# Mutating a nanobody against a methyltransferase domain protein

The target was a methyltransferase type 11 domain-containing protein from Alphaproteobacteria.

Target sequence: MTRIWVGSDGATIYSETTVLADRTGGWLVRAGMNRGNARLNGYALDQVHLVPVDRAVEVGFGGAVLLPQLIREAAFVCGVDRSQDVVNAASHRFADAVRVGRAEFRTGLVEDLPLPDSTFDKALSVHTVYFWQSLRAGSAELHRVLKPGGRVVLGFLPKAHMDRMNMPADIFTPREPDEVIAALREAGFSDPEVRRPSTETAWLVVTGTRR

Starting nanobody, numbered sequentially like the target: EVQLVESGGGVVQPGGSLRLSCAASGFTLSSYRMYWYRQAAGIERELIASIGRFGSAYYVDSVKGRFTISRDNSENTMYLQMNSLRAEDTGLYYCARAGDGFGGGPPRAGTGYLYWGQGTLVTVSS

Co-folded model of the target and the binder:
């Protein structure tokens, strides 16, 4: 499953595998991106620290790469994506889980989640911070929907690495890890921190806990 | 068939160490989040540690710094190294695997949450 991004025009659709297509250098970059995306997805999920009783939300789930594992490991999973087409596709693919009340999919923006206060134990978003209109607003919404003690995990490629990829500037806003941490702290998350498997890993996650 | 077999429990003095093993068969251990739980007499099972598919470890506060979860994928085995043991660590220790979930029909084992081993007893006493 490939995560899908929508352009600033609302009609152009990007995928993880097609954003960096370039015939001369793109094969190695695409291969590295594909391996890095799979490792980032898995690492981010590991960092959520799921337990079987958790209610989890994934924001910007796109091609639903993480949803099968979330549904396997958590008691309940809500997926939120800005694209109605993405939401419809997930509702169809996971219809059994939806029918029995183990999953739910909703259309929404991270800055205005269609979810109640203090409902979730864990929140996860991977490769989405580049598309948030406001880190402050999105972080506040993630804090709002999490229960006290709840945990957020945000996985992304930091600005230093993303700038070298020549991404479309009208679509992607590269983010420094420190500004994501500051937004989480301002929203009320305690001890937000950066995690990565090694210093040579290009991507990272930022984690935080709602007190 | 999914099987988890714990071993390594025993009697140890306070401040001592034990290493528990969880041998897995019927599945690839590194494809699932794995857990250690413990159960003291008269109390429900409690989570103490977990290890994710990519090796990230999580510990509850009561064991953090004293216990280390690990795995050896070539032996399909998970471990719990327990140091600085206390009397309150006495109990039956279980390993567990994440369930299979929905989307493809459930296996018969477990009602959609965890698969459990039989447990191994740890007694911390002088």
């Amino acid at each position: 499953m490939t995560r899908i991004w929508v352009g600033s025009d609302g009609a152009t659709i990007y995928s993880e595998t097609t954003v960096l297509a370039d015939r001369t250098g793109g094969w190695l970059v695409r291969a590295g991106m594909n391996r890095g995306n799979a490792r980032l997805n898995g690492y981010a999920l590991d960092q959520v620290h799921l337990v079987p009783v958790d209610r989890a939300v994934e924001v910007g789930f796109g091609g639903a790469v993480l949803l099968p594992q979330l549904i396997r490991e958590a008691a309940f999973v809500c997926g939120v994506d800005r694209s109605q087409d993405v939401v419809n596709a997930a509702s169809h693919r996971f219809a059994d889980a939806v029918r029995v009340g183990r999953a739910e999919f909703r259309t929404g923006l991270v800055e205005d989640l269609p979810l109640p206060d203090s409902t979730f134990d864990k929140a996860l978003s991977v490769h989405t911070v580049y598309f948030w209109q406001s880190l402050r607003a999105g972080s506040a919404e993630l804090h709002r929907v999490l229960k006290p003690g709840g945990r957020v995990v945000l996985g992304f490629l930091p600005k230093a690495h993303m700038d070298r990829m020549n991404m479309p500037a009208d679509i992607f806003t590269p983010r420094e890890p420190d500004e994501v941490i500051a937004a989480l702290r301002e929203a009320g998350f305690s001890d937000p921190e950066v995690r990565r498997p090694s210093t040579e890993t290009a991507w990272l996650v930022v984690t935080g806990t709602r007190r | 068939e999914v099987q988890l077999v714990e071993s390594g429990g025993g009697v140890v003095q306070p401040g001592g160490s034990l290493r528990l093993s969880c041998a897995a068969s019927g599945f690839t251990l590194s494809s699932y989040r794995m857990y250690w739980y413990r159960q003291a007499a008269g109390i429900e099972r409690e989570l103490i540690a977990s290890i994710g598919r990519f090796g990230s470890a999580y510990y509850v506060d009561s064991v953090k710094g004293r216990f280390t979860i690990s795995r050896d994928n070539s032996e399909n085995t998970m471990y719990l190294q327990m140091n600085s043991l206390r009397a309150e660590d006495t109990g039956l220790y279980y390993c567990a695997r994440a369930g299979d979930g929905f989307g493809g029909g459930p296996p018969r084992a477990g009602t959609g949450y965890l698969y459990w081993g039989q447990g191994t007893l740890v007694t911390v006493s002088s």

All structures and effects came from comparing computational predictions, and none was measured.

## T111->I

Under T111->I, predicted affinity for the target held steady. Neither threonine nor isoleucine at this position in the binder's CDR3 made a lasting contact, so the added hydrophobic surface apparently went unused. The starting design remained the template, the best design so far and the basis for the next variant.

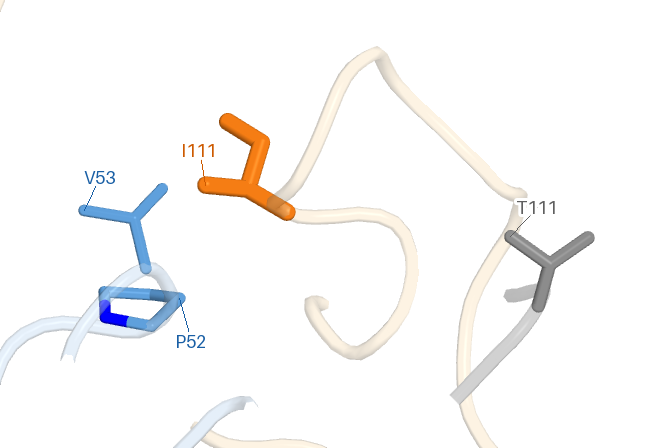
T111->I, with the old side chain in gray, the new one in orange, and target P52 and V53 in blue. Throughout, dashed lines are the polar contacts of just the one model drawn; the text counts only contacts that most of the models share.

## Y35->F + G52->Y + D100->S + F102->Y

Modelled binding after Y35->F + G52->Y + D100->S + F102->Y was far worse than the template's. Binder Y35 had hydrogen-bonded to the backbone of target L50, which phenylalanine's side chain cannot do. Binder F102 had rested against target A97, V100 and R102, while G52 and D100 had grazed target D46 and R72, respectively. The variant could not be placed reliably, and no single mutation could be blamed.

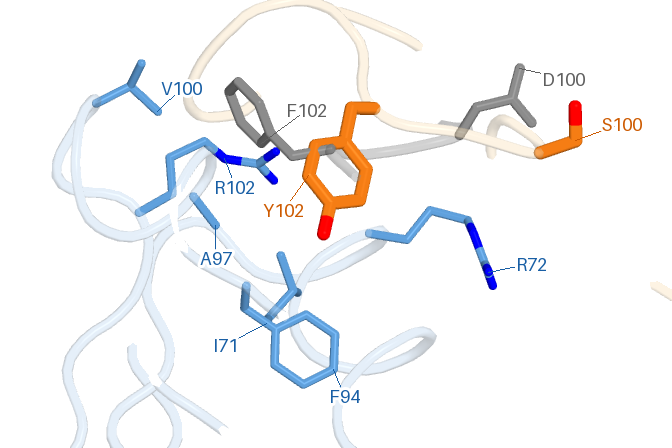
F102->Y and D100->S with target R72, A97, V100 and R102.

## F54->Y

Following F54->Y, the target was predicted to be bound about as well as by the template, which was kept. Either ring at this CDR2 position lay against target G42 and D46, and the backbone hydrogen bond to D46 survived. The extra hydroxyl seemed tolerated, while a new contact between binder Y113 and target R102 brought no evident gain.

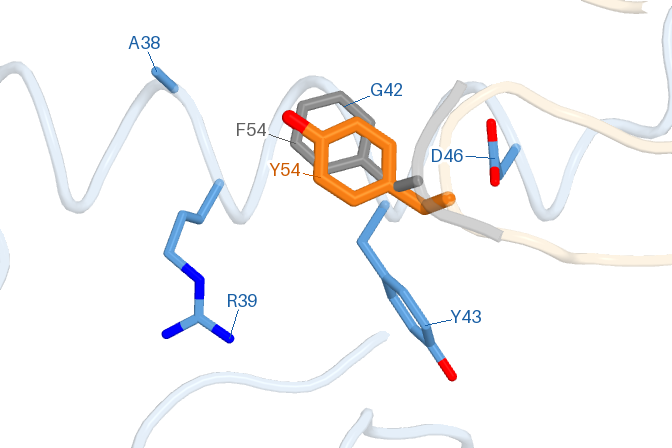
F54->Y with target G42, Y43 and D46.

## R33->A

Under R33->A, computed affinity went down. This CDR1 arginine had formed a salt bridge with target E73, hydrogen-bonded to the backbone of target D46 and leaned on target H49. Alanine has neither the reach nor the charge for that work, which probably explains why no dependable binding geometry emerged.

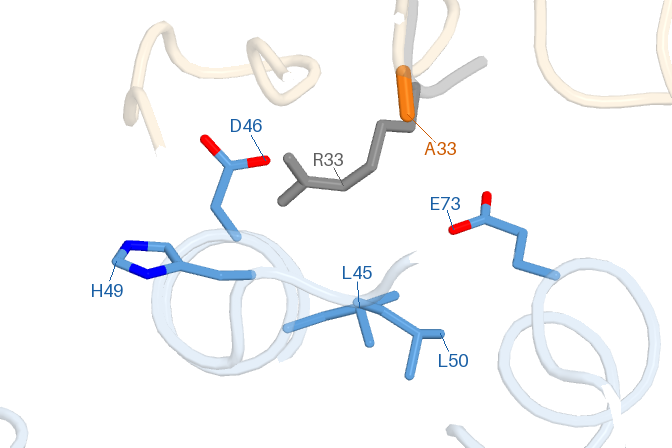
R33->A with target D46, H49 and E73.

## G52->N + F54->T + S56->Q + Y113->W

Predicted binding after G52->N + F54->T + S56->Q + Y113->W was far weaker than the template's. Binder G52, F54 and S56 had gathered around target D46, with S56 also hydrogen-bonding to target Q47, whereas binder Y113 had no stable partner. Remodelling CDR2 may have spoiled that fit, but the new complex was too uncertain to tell.

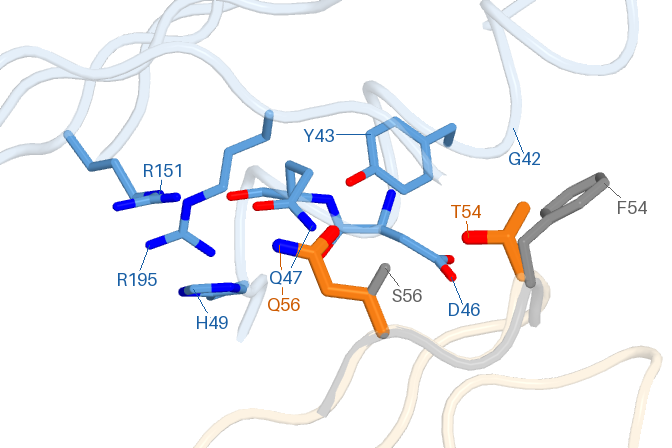
F54->T and S56->Q, overlaid on the template's pose, with target G42, D46 and Q47.

## G52->Y + F54->Y + Y58->I + L114->A

Following G52->Y + F54->Y + Y58->I + L114->A, the target was expected to be bound far less well than by the template. Binder Y58 had contacted target H49, and binder L114 target P52, but the variant found no convincing position. Since F54->Y was tolerated alone, suspicion fell on shrinking those side chains or adding bulk at binder position 52.

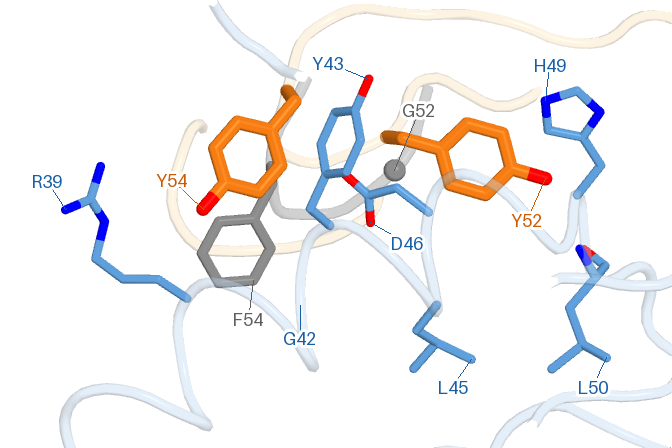
F54->Y and G52->Y with target G42, D46 and H49.

## R33->S + F54->A + G99->L + F102->P

Under R33->S + F54->A + G99->L + F102->P, predicted affinity fell sharply. The binder gave up the arginine that paired with target E73 and the rings that met target G42 and V100. It also gained a leucine where glycine had skimmed target R72. With no trustworthy structure, these effects could not be separated.

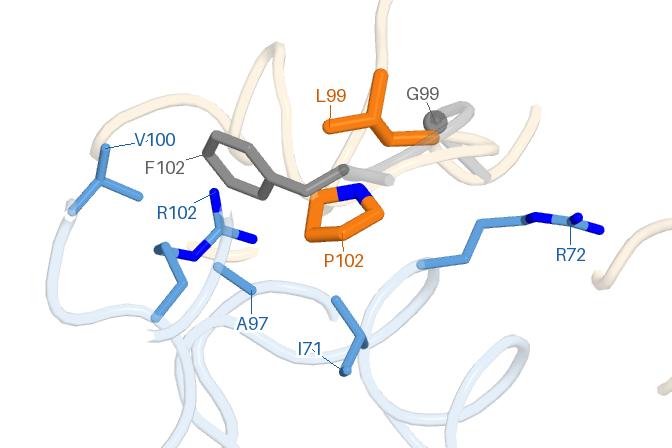
F102->P and G99->L, overlaid on the template's pose, with target R72, V100 and R102.

## R33->T + F54->A + G99->L + G101->T

Computed binding after R33->T + F54->A + G99->L + G101->T was far poorer than the template's. Binder R33 and F54 were again missing, and the placement was uncertain. The CDR3 glycines had only brushed target R72 and, for G101, I71, but replacing them may also have restricted the loop's shape.

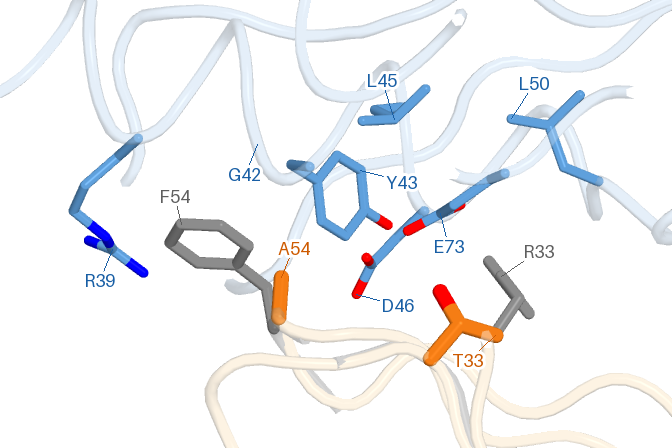
R33->T and F54->A, overlaid on the template's pose, with target G42, D46 and E73.

## F54->K

Following F54->K, the target was predicted to be bound far more weakly than by the template. The phenylalanine had covered target G42, where the lack of a side chain lets a flat ring approach the helix. Flexible, charged lysine presumably suited that surface poorly, even with acidic target D46 nearby, and no clear binding mode remained.

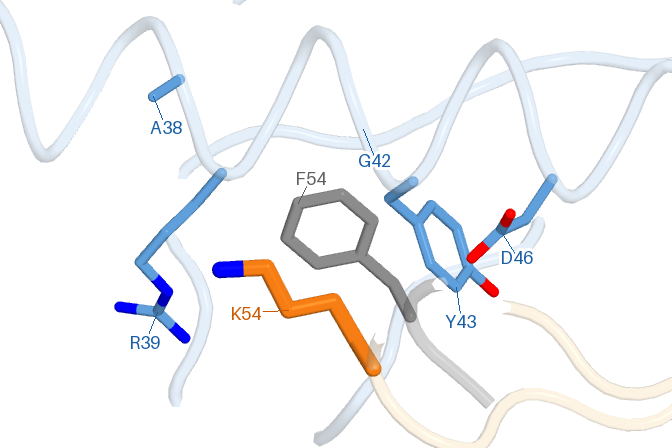
F54->K with target R39, G42 and D46.

## G52->K

Under G52->K, modelled affinity dropped steeply. Binder G52 had hardly touched target D46, but the backbone just after it, from R53 to S56, had hydrogen-bonded to that residue. The lysine variant could not be positioned with confidence. Glycine may have supplied the room or backbone geometry that this turn needed.

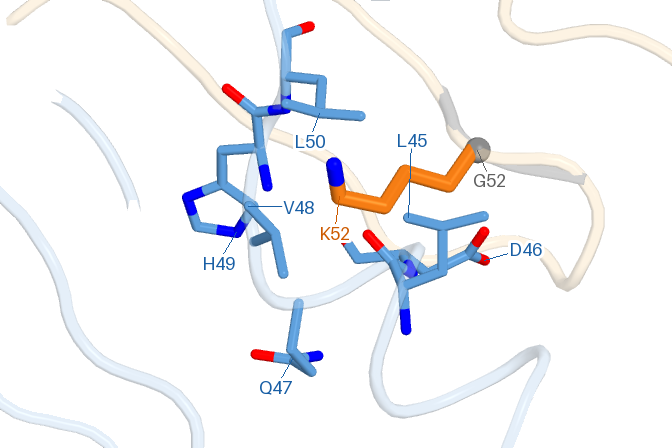
G52->K, overlaid on the template's pose, with target D46, Q47 and H49.

## S31->D + G52->S + R53->I + A57->L

Predicted binding after S31->D + G52->S + R53->I + A57->L was far below the template's. Binder R53 had lain against target Q69, while binder S31 and A57 had lightly touched target Q69 and H49, respectively. The new contacts were unresolved. Even serine may be too large at position 52, though the accompanying mutations left that open.

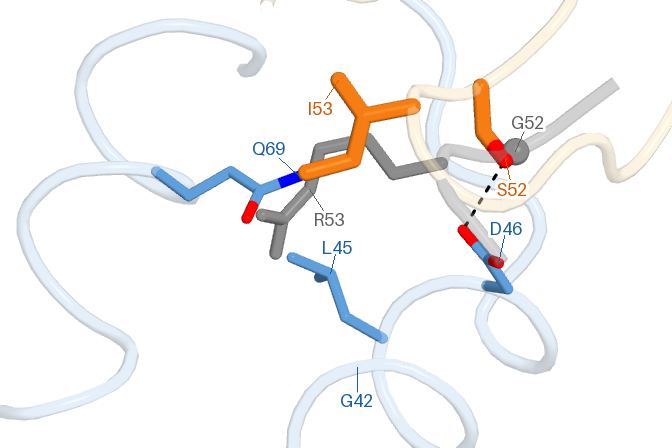
R53->I and G52->S with target D46 and Q69.

## F54->E + Y58->R + G101->N + F102->I

Following F54->E + Y58->R + G101->N + F102->I, the target was expected to be held far less tightly than by the template. The binder lost the rings that had met target G42, H49 and V100, and no credible complex formed in the prediction. Repulsion between the new glutamate and target D46 was one possible contributor.

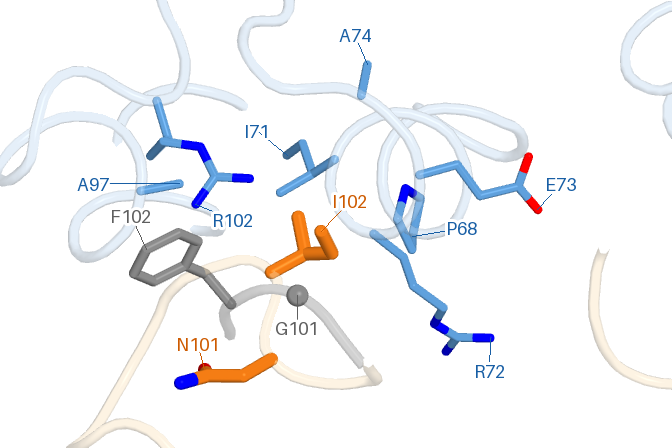
F102->I and G101->N, overlaid on the template's pose, with target I71, R72 and R102.

## F54->A

Under F54->A, predicted affinity declined. Removing the ring that covered target G42 and D46 left the binder's placement in doubt. With tyrosine tolerated and lysine more damaging than alanine, the likely reading was that an aromatic face helped here and a positive charge carried an added cost.

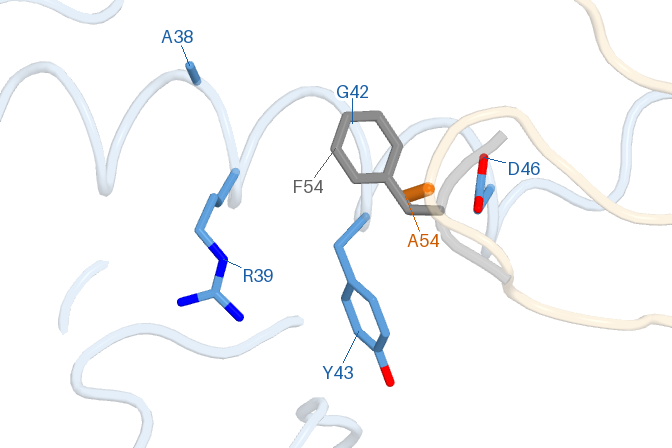
F54->A with target G42, Y43 and D46.

## Y58->D

Modelled binding after Y58->D was better than the template's. This CDR2 residue touched target H49 both before and after, while binder R33 lost its salt bridge to target E73. Aspartate might complement a histidine, but the contacts did not clearly explain the gain. This variant became the template.

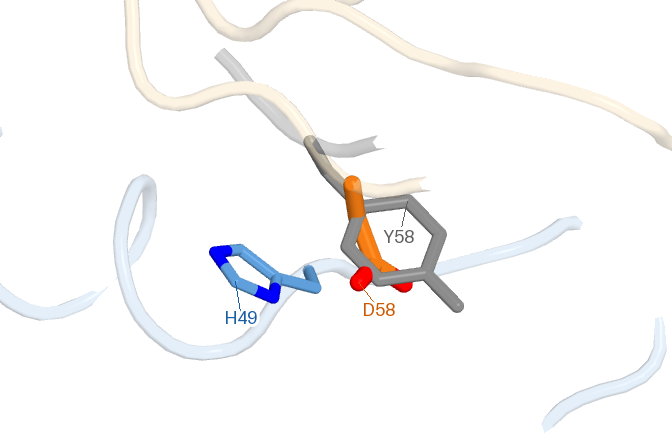
Y58->D with target H49.

## R33->N + G55->K + D58->H + G110->A

Following R33->N + G55->K + D58->H + G110->A, the target was predicted to be bound far worse than by the new template. There, target D46 had formed a salt bridge with binder R33 and a hydrogen bond with the backbone of binder G55. Binder D58 had met target H49, and G110 had just reached target V53. Disturbing the hold on D46 was a plausible cause, though the variant gave no reliable structure.

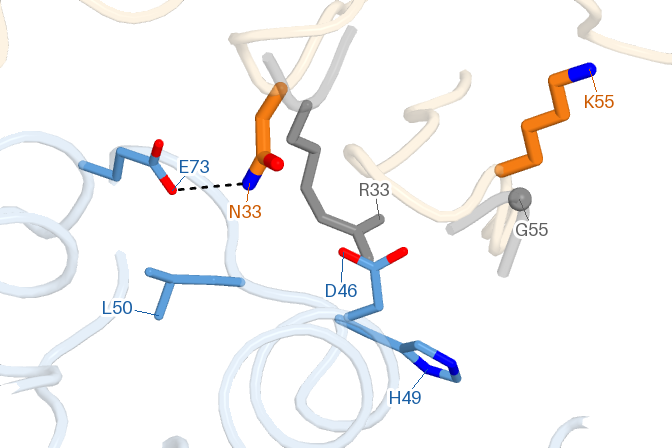
R33->N and G55->K with target D46, H49 and E73.

## A57->T + D58->Y + G103->P + P106->T

Under A57->T + D58->Y + G103->P + P106->T, predicted affinity rose greatly. The mutated residues showed little change themselves. Binder T57 grazed target H49 as alanine had, and the restored Y58 still lay against it. Binder P103 lost glycine's faint contact with target R102, and position 106 remained without a steady partner.

Elsewhere in CDR3, binder F102 exchanged target D96 and A97 for R72, while binder P107 took up the vacated contacts. Because proline constrains the backbone, adding one and removing another may have reshaped the loop, although no variant isolated this. All four mutations were carried into the template.

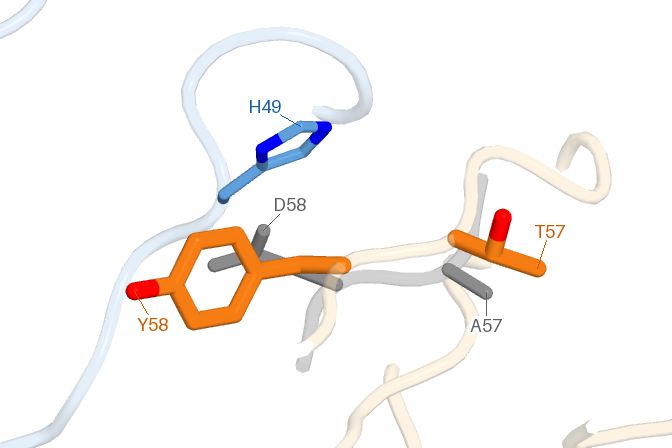
D58->Y and A57->T with target H49.

## G110->M

Computed binding after G110->M was far worse than that of the latest template. The backbone of binder G110 had hydrogen-bonded to target R102, whereas methionine only skimmed target A75 and R102. Binder F102 lost target R72, and binder P107 lost target D96 and A97, suggesting that the added side chain displaced CDR3. A new hydrogen bond from binder R53 to target Q69 did not compensate, and the template was kept.

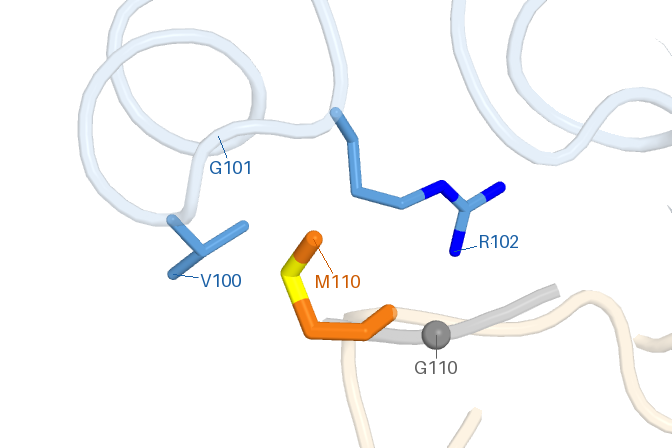
G110->M with target V100, G101 and R102.

## The final design

The best design overall carried A57->T + G103->P + P106->T, with position 58 back at its original tyrosine. It was predicted to bind far better than the start, with a confidently modelled interface.

Final sequence: EVQLVESGGGVVQPGGSLRLSCAASGFTLSSYRMYWYRQAAGIERELIASIGRFGSTYYVDSVKGRFTISRDNSENTMYLQMNSLRAEDTGLYYCARAGDGFPGGTPRAGTGYLYWGQGTLVTVSS

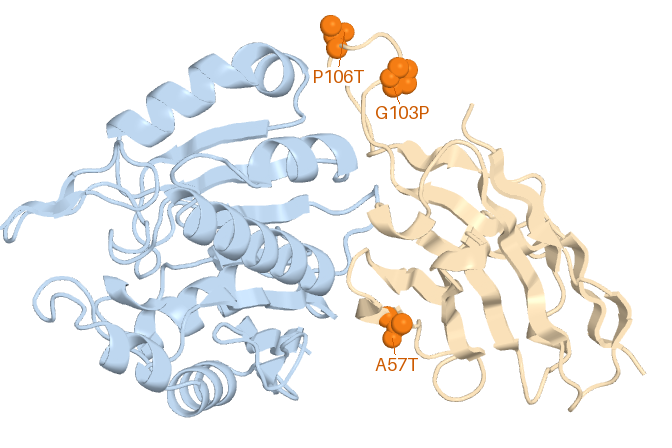
The final complex, with the target pale blue, the binder pale orange, and side chains that differ from the start as orange spheres.

## What this target wants from a binder

The predictions favored a close hold on target D46, through the CDR2 backbone and a long, positive arginine at binder position 33. Around it, they favored glycine at binder position 52 and phenylalanine or tyrosine at 54, over target G42. Position 58 accepted tyrosine or aspartate against target H49. The best design also kept hydrogen-bonding Y35 and S56 and hydrophobic L114, though none was mutated alone.

In CDR3, the favored arrangement set the rings of binder F102 against target I71, R72 and R102, and of binder P107 against target D96 and A97. The backbones of binder R108, G110 and T111 hydrogen-bonded to target R102, and that of binder G112 to target P52.

The predictions argued against trimming binder R33 or F54, putting lysine at 54, or placing long side chains at 52 or 110, where glycine's small size appeared to be part of the fit.